# Minibinder design against a bacterial RiboL-PSP-HEPN domain-containing protein

A phenylalanine projected from one helix of this bacterial RiboL-PSP-HEPN domain-containing protein, forming a nonpolar patch flanked by charged residues. The first and third helices of a 66-residue minibinder lay across it. All structures and binding effects here were computed and would need experiments to confirm them.

Target: MNIFDELGKIYNEIDNKYASIEVQARLRGHHKKEAEYSRKRQLNDQAYFLFMFTRFEGRVRDISDSLINSKVTNLVDWKINRAWDIINKQKSNDSLHFMNRVALLTPKGQFDHNLIKQYYDQRNNIGHGGSFTIAISIPTVVADMKRLNKDLKG

Starting binder: DSRDSRLRRLARVAAKILRLSDNGDHREARRIAKKAIKRFPNKNFSKEEFAVVRIYVRFLFEFIED

This is the structural model for those sequences.
Amino acid sequence: MNIFDELGKIYNEIDNKYASIEVQARLRGHHKKEAEYSRKRQLNDQAYFLFMFTRFEGRVRDISDSLINSKVTNLVDWKINRAWDIINKQKSNDSLHFMNRVALLTPKGQFDHNLIKQYYDQRNNIGHGGSFTIAISIPTVVADMKRLNKDLKG
Amino acid sequence: DSRDSRLRRLARVAAKILRLSDNGDHREARRIAKKAIKRFPNKNFSKEEFAVVRIYVRFLFEFIED
């Protein structure tokens, strides 16, 4: 079973329960309980987004490392080979950052590159103690992570 | 993949902790949360995965203290 589907299933079970409690609290005028469960849903969204995106970051690193290793050994033009040697040095020095790895796998300005950038910005916001600054739907994240995990290739 | 197996186990443990906390079993929820922290040590995760585990553990403790 795909890991993103498994995480999404667990997320939905938790969120469906909390959504029901939140709605009932709102209908009954229990404002403190409503606010409590609204916050639980927000934190659950952030937690499952981080689980999913961090797993995706691992995929990007694996594919981009494999691509770089292949290009260093199989180039026929010295300028192209020199460019890949420079990129490989950044990889070896642990200075090839995530969005540069993404740029090796998808064209700049393409829908997939921009989608990953948006998610990466949100991952950084949450990792620094912030919150989402755009609307994030976990079911949409699951679909996006599954598609990107399949479609990104070296 | 061992990464996938660890994520599944972490997610199942997190769901159990939340269920126990919601049912008022705060002592058992806290006990399991402490075990989970010991099970997912620093050196078994990349720098990025460790940040996620640390944030998720903070999330779990926030709910347990309700």
């Amino acid at each position: 079973m795909n890991i993103f589907d498994e995480l999404g299933k667990i997320y939905n079970e938790i969120d469906n329960k909390y959504a029901s409690i939140e709605v009932q609290a709102r209908l009954r005028g229990h404002h403190k309980k409503e606010a409590e469960y609204s916050r639980k849903r927000q934190l659950n969204d952030q937690a499952y987004f981080l689980f999913m995106f961090t797993r995706f970051e691992g995929r990007v690193r694996d594919i981009s490392d494999s691509l770089i290793n292949s290009k260093v050994t199989n180039l026929v033009d010295w300028k192209i080979n020199r460019a890949w040697d420079i990129i490989n040095k950044q990889k070896s020095n642990d200075s090839l950052h995530f969005m540069n790895r993404v740029a090796l796998l998808t064209p700049k300005g393409q829908f997939d590159h921009n989608l990953i950038k948006q998610y990466y910005d949100q991952r950084n916001n949450i990792g620094h103690g912030g919150s989402f600054t755009i609307a994030i739907s976990i079911p949409t994240v699951v679909a996006d992570m599954k598609r990107l995990n399949k479609d990104l290739k070296g | 993949d061992s990464r996938d197996s660890r994520l599944r186990r972490l997610a199942r443990v997190a769901a159990k902790i939340l269920r126990l906390s919601d049912n008022g079993d705060h002592r058992e929820a806290r006990r399991i949360a402490k075990k989970a922290i010991k099970r997912f040590p620093n050196k078994n995760f990349s720098k990025e995965e460790f940040a996620v585990v640390r944030i998720y553990v903070r999330f779990l403790f926030e709910f347990i203290e309700d």

Each candidate added binder mutations to the working design, the best so far, and was compared with it.

## Around the target's Phe51

Ala11Met/Glu48Val/Tyr56Phe was predicted to impair binding. No reliable pose emerged, so new contacts were unknown. Binder Ala11 had only grazed target Leu7, Ile10 and Tyr48, and Glu48 made little contact, while Tyr56 had rested on target Ala47 and Phe51.

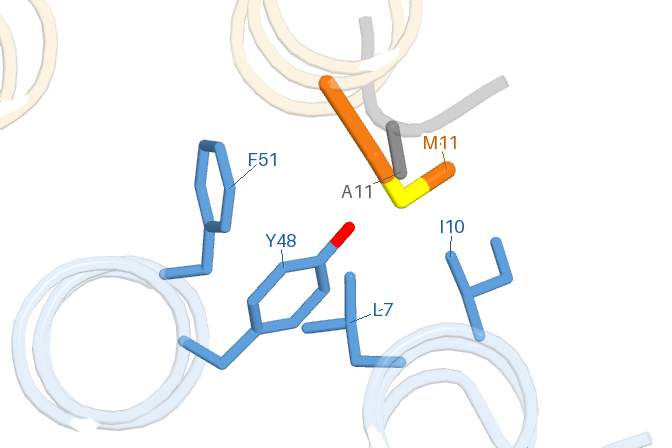
Ala11Met near target Leu7, Ile10, Tyr48 and Phe51, with the old side chain gray, the new one orange and target residues blue. Each close-up shows one of several predicted models, with close polar atoms joined by dashes; the text counts only contacts that most of the models share.

The calculation disfavored Leu7Phe/Ala11Leu/Val52Ala, which also lacked a dependable pose. Binder Leu7 had lain against target Phe51 and Arg55, and Val52 against Leu50 and Thr54. Adding bulk on one helix while removing it from the other may have spoiled the fit.

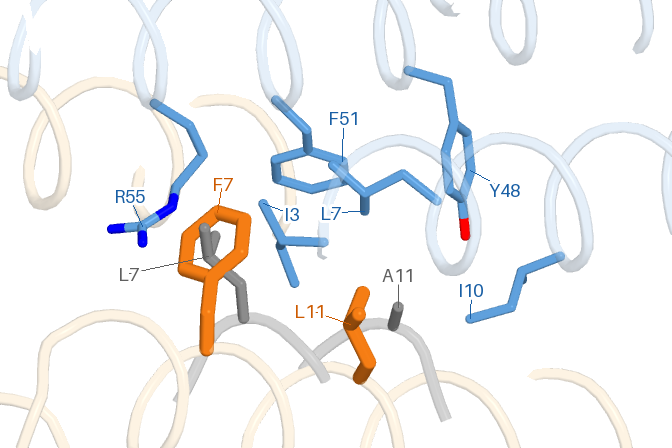
Leu7Phe and Ala11Leu beside target Tyr48, Phe51 and Arg55.

Leu7His/Ala15Val/Asp22Gly was predicted to be severely damaging, and its placement was uncertain. Histidine brought polarity to a packing position, while glycine removed the carboxylate that had paired with target Lys17 and Lys40 and hydrogen-bonded to Tyr18.

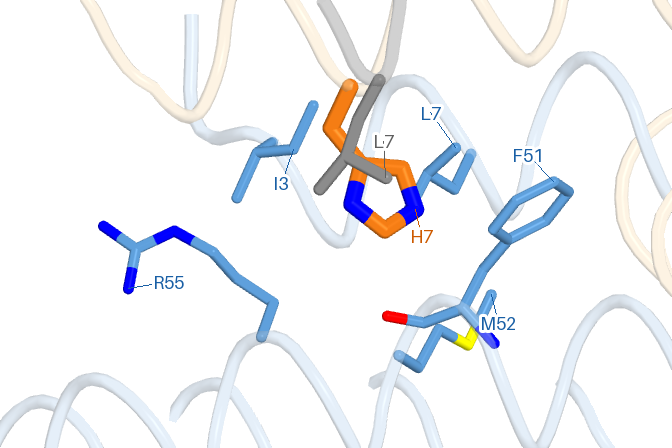
Leu7His overlaid on the earlier pose, near target Phe51 and Arg55.

Ala11Leu/Val52Met/Tyr56Phe was predicted to impair binding, again without a trustworthy pose. Larger side chains at binder positions 11 and 52 may have crowded the target surface around Tyr48 and Leu50.

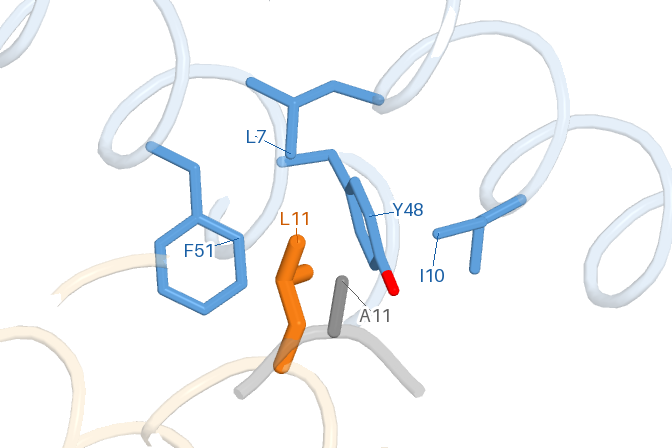
Ala11Leu among target Leu7, Ile10, Tyr48 and Phe51.

## Along the target's Leu50 and Ile126

Ala14Asn/Val52Thr was strongly favored by the calculation and became the working design. Binder Ala14 had made no lasting contact, whereas asparagine reached target Phe51 and hydrogen-bonded to Asn44. Threonine kept valine's packing on target Leu50 and Thr54 and added hydrogen bonds to Glu57 and Arg123. Being shaped like valine but bearing a hydroxyl, it plausibly suited this boundary between nonpolar and charged surface, although neither mutation was tested alone.

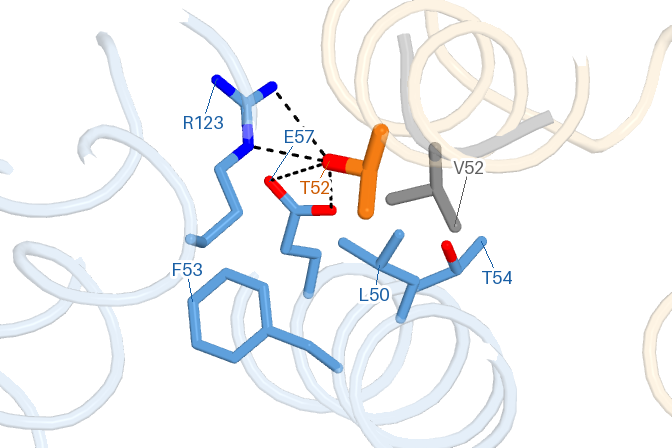
Val52Thr with target Leu50, Thr54, Glu57 and Arg123, the old binder superimposed on the new pose.

Asp4Glu/Leu18Val/Phe59Met was predicted to improve binding and was carried forward too. The longer Glu4 kept aspartate's salt bridge to target Arg55 and also packed against it. Val18 retained target Tyr18 but lost Ile14, and flexible Met59 exchanged target Leu50 for Leu43 while keeping Gln46 and Ile126. Binder Arg8 and Arg12 gained polar contacts with the target's Met1 backbone and Glu6, respectively, so the benefit may have been distributed.

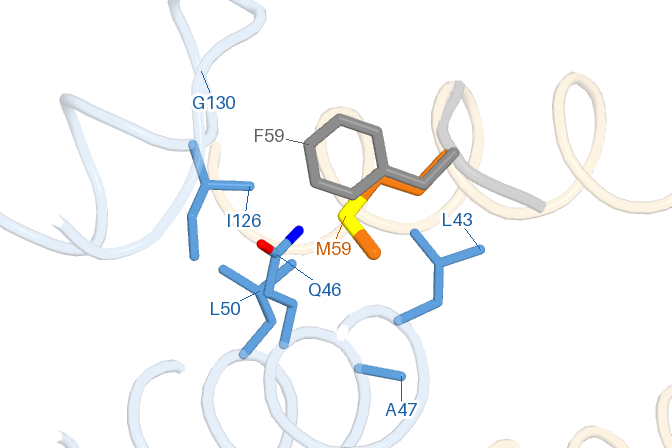
Phe59Met among target Leu43, Gln46, Leu50 and Ile126.

Lys43Glu/Ile55Val/Tyr56Leu was predicted to impair binding greatly. Binder position 43 had no steady contact either way, and Leu56 kept tyrosine's partners. The shorter Val55, however, lost target Arg123 and Ile126, and binder Thr52 lost its hydrogen bond to Arg123, suggesting that this patch had loosened.

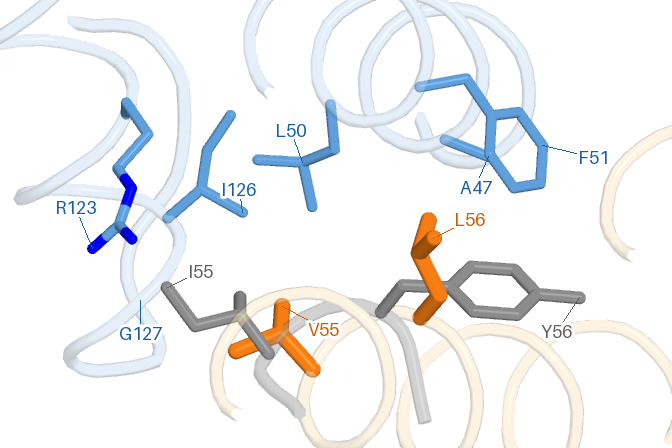
Ile55Val and Tyr56Leu facing target Leu50, Phe51, Arg123 and Ile126.

## The target's Tyr48 and Gly127

The calculation strongly disfavored Ala11Thr/Ala15Lys and could not place it reliably. In the working design, binder Ala11 sat on target Phe51, with a backbone hydrogen bond to Tyr48. A branched threonine may not have fitted so close an approach.

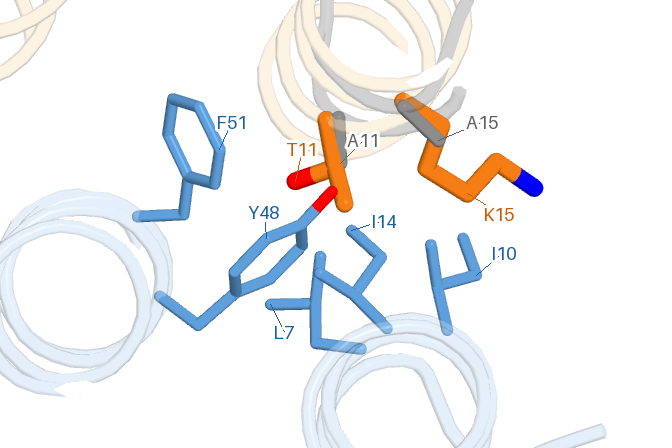
Ala11Thr and Ala15Lys overlaid on the earlier pose, near target Ile10, Ile14 and Tyr48.

Ala11Thr/Ile55Val/Arg58Glu was predicted to be highly damaging, with no settled pose. Binder Arg58 had hydrogen-bonded to the backbone of target Ile126 and Gly127. Carbonyls exposed at a helix end generally welcome a positive donor, a role glutamate could not fill.

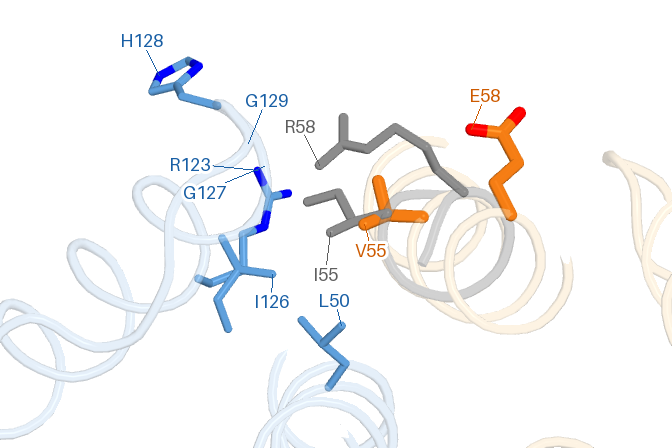
Ile55Val and Arg58Glu overlaid on the earlier pose, beside target Ile126 and Gly127.

Ala15Lys/Ile55Val was predicted to impair binding sharply. Binder Lys15 reached target Ile10 and formed a salt bridge with Glu13, but Val55 kept only Leu50, losing Arg123, Ile126 and Gly127. The new charge pair apparently could not offset the lost packing.

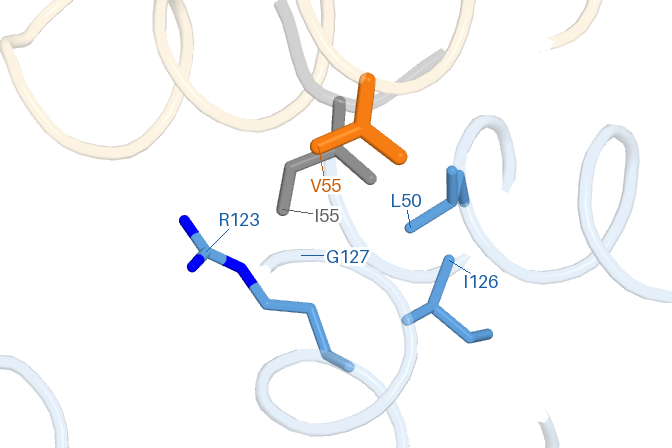
Ile55Val near target Leu50, Arg123, Ile126 and Gly127.

## The target's Lys40 and the central helix

Arg19Ala/Asp22Asn/Val53Phe was heavily disfavored by the calculation. Binder position 19 made no stable contact before or after. Neutral Asn22 still touched target Tyr18 but lost the hydrogen bond to it and the salt bridge to Lys40, suggesting that the charge mattered. Phe53 also gave up valine's contact with target Thr54.

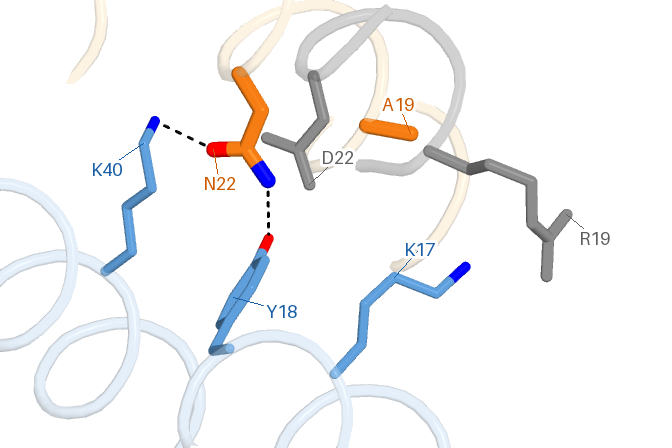
Asp22Asn and Arg19Ala near target Lys17, Tyr18 and Lys40.

For Glu49Val/Ile55Val, the prediction was a large impairment of binding, with no credible pose. Binder Glu49 had lain against target Thr54 and Gly58, so both mutations shortened side chains that had reached the target.

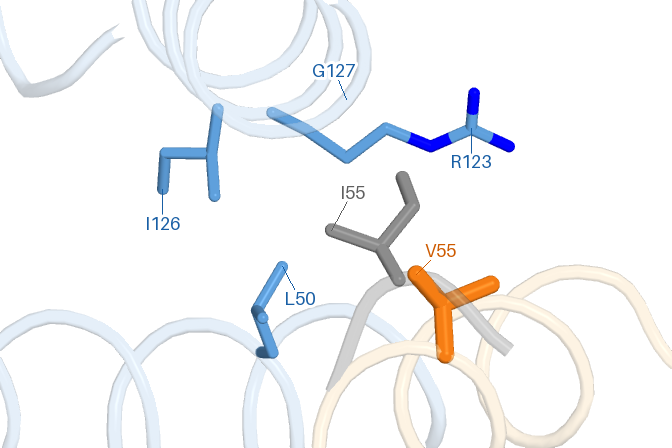
Ile55Val overlaid on the earlier pose, near target Leu50, Arg123 and Ile126.

Ala11Thr/Ile55Val was predicted to be very damaging and yielded no dependable complex. Because Val55 had allowed a pose in other candidates, suspicion for that loss fell on binder Thr11 beside target Phe51.

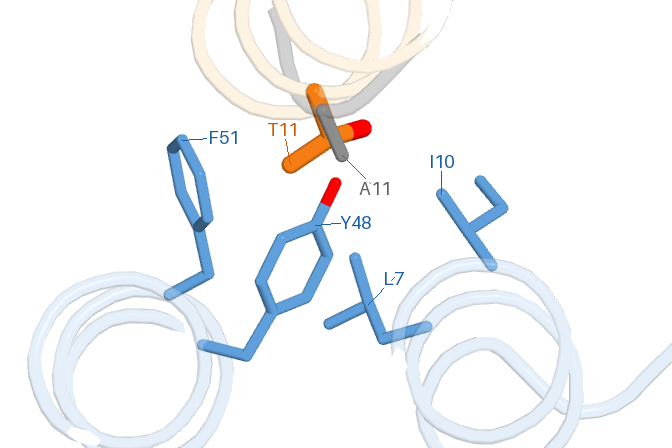
Ala11Thr facing target Tyr48 and Phe51.

The calculation strongly disfavored Asp22Val/Glu49Lys/Phe63Tyr, leaving its pose unresolved. Valine removed the binder's acid opposite target Lys40, lysine reversed a charge near target Gly58, and tyrosine added a hydroxyl where Phe63 had packed against target Lys40 and Leu43. Their effects could not be separated.

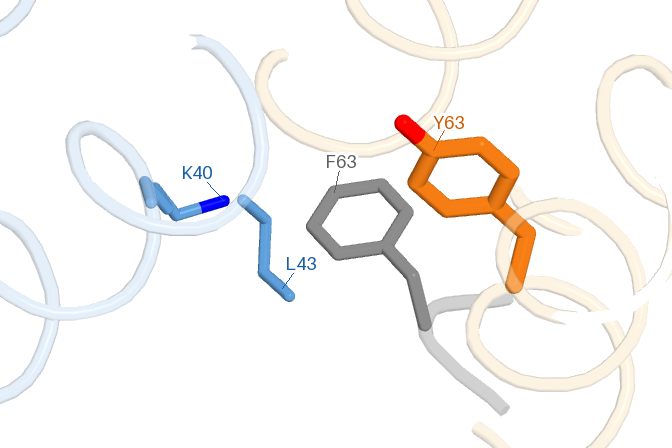
Phe63Tyr overlaid on the earlier pose, beside target Lys40 and Leu43.

## Around the target's Arg123 and Tyr48

Ser46Tyr/Ile55Trp/Met59Leu was predicted to impair binding substantially, despite new hydrogen bonds from binder Tyr46 to target Asp62 and from Trp55 to the target's Ile126 backbone. Tryptophan lost isoleucine's packing on target Arg123 and Gly127, Leu59 kept none of methionine's contacts, and binder Thr52 lost its bond to target Glu57. The bulky ring may have displaced the helix.

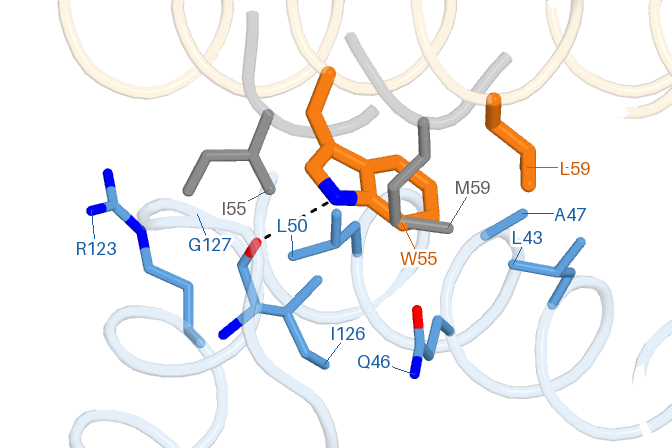
Ile55Trp and Met59Leu near target Leu43, Gln46, Arg123 and Ile126.

Ala11Thr/Glu62Pro was strongly disfavored by the calculation, and no firm pose was found. Binder Glu62 had no steady target contact, but proline could have distorted its helix, adding to the suspected crowding at position 11.

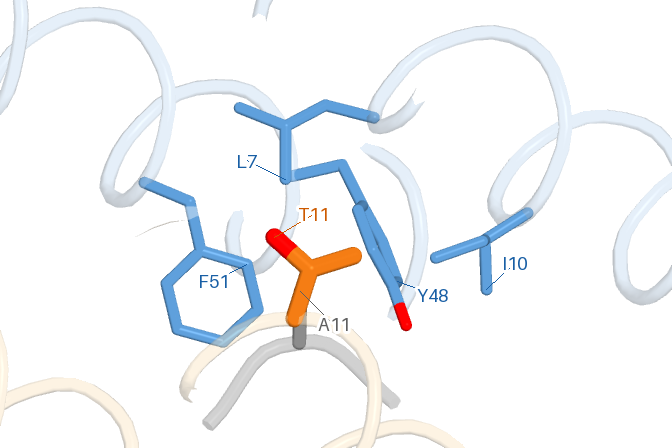
Ala11Thr overlaid on the earlier pose, near target Tyr48 and Phe51.

Arg8Lys/Thr52Ala/Arg58Gln was predicted to be severely damaging, with an uncertain placement. Alanine removed the hydroxyl that had bonded to target Glu57 and Arg123. Lysine and glutamine offered less reach and fewer donors than the arginines that had engaged the target backbone at Met1, Ile126 and Gly127.

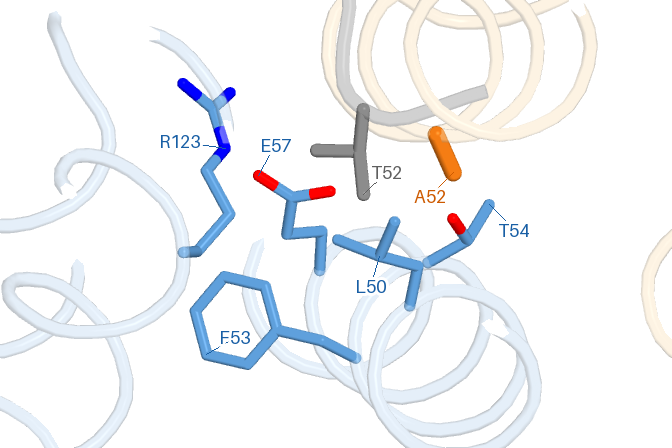
Thr52Ala overlaid on the earlier pose, beside target Thr54, Glu57 and Arg123.

## The complete interface

The best design carried Asp4Glu/Ala14Asn/Leu18Val/Val52Thr/Phe59Met and was predicted to improve binding greatly over the start, with a confidently modelled interface.

Final binder: DSRESRLRRLARVNAKIVRLSDNGDHREARRIAKKAIKRFPNKNFSKEEFATVRIYVRMLFEFIED

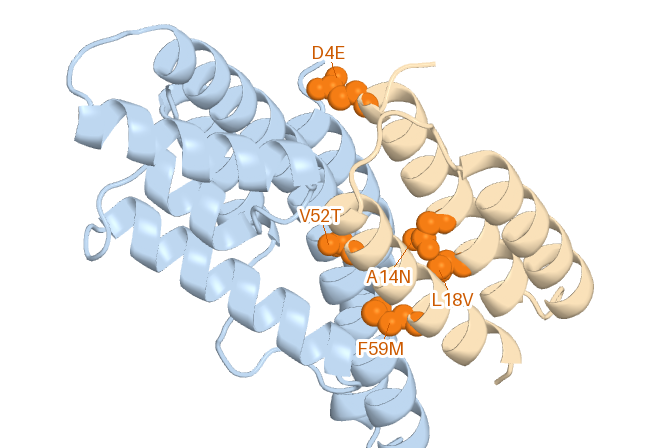
The final complex, with the target pale blue, the binder pale orange and side chains that differ from the start as orange spheres.

Mutations always came in combination, so preferences at single positions remained inferences. Around target Phe51, the predictions favored binder Leu10 and Tyr56 for packing, a small Ala11, and Asn14, which hydrogen-bonded to target Tyr48 in the final model. Against target Leu50 and its neighbors, they favored Thr52 for combined packing and hydrogen bonding, a medium-sized nonpolar Ile55, and a flexible Met59.

At the edges, the predictions favored complementary charges and donors: binder Glu4 opposite target Arg55, Asp22 opposite Lys40, Arg8 opposite Glu6, and Arg58 at the Ile126 and Gly127 backbone. They disfavored candidates that enlarged binder position 11, shrank or enlarged Ile55, neutralized Asp22 or replaced Arg58, and new polar contacts did not rescue those that gave up packing at position 55.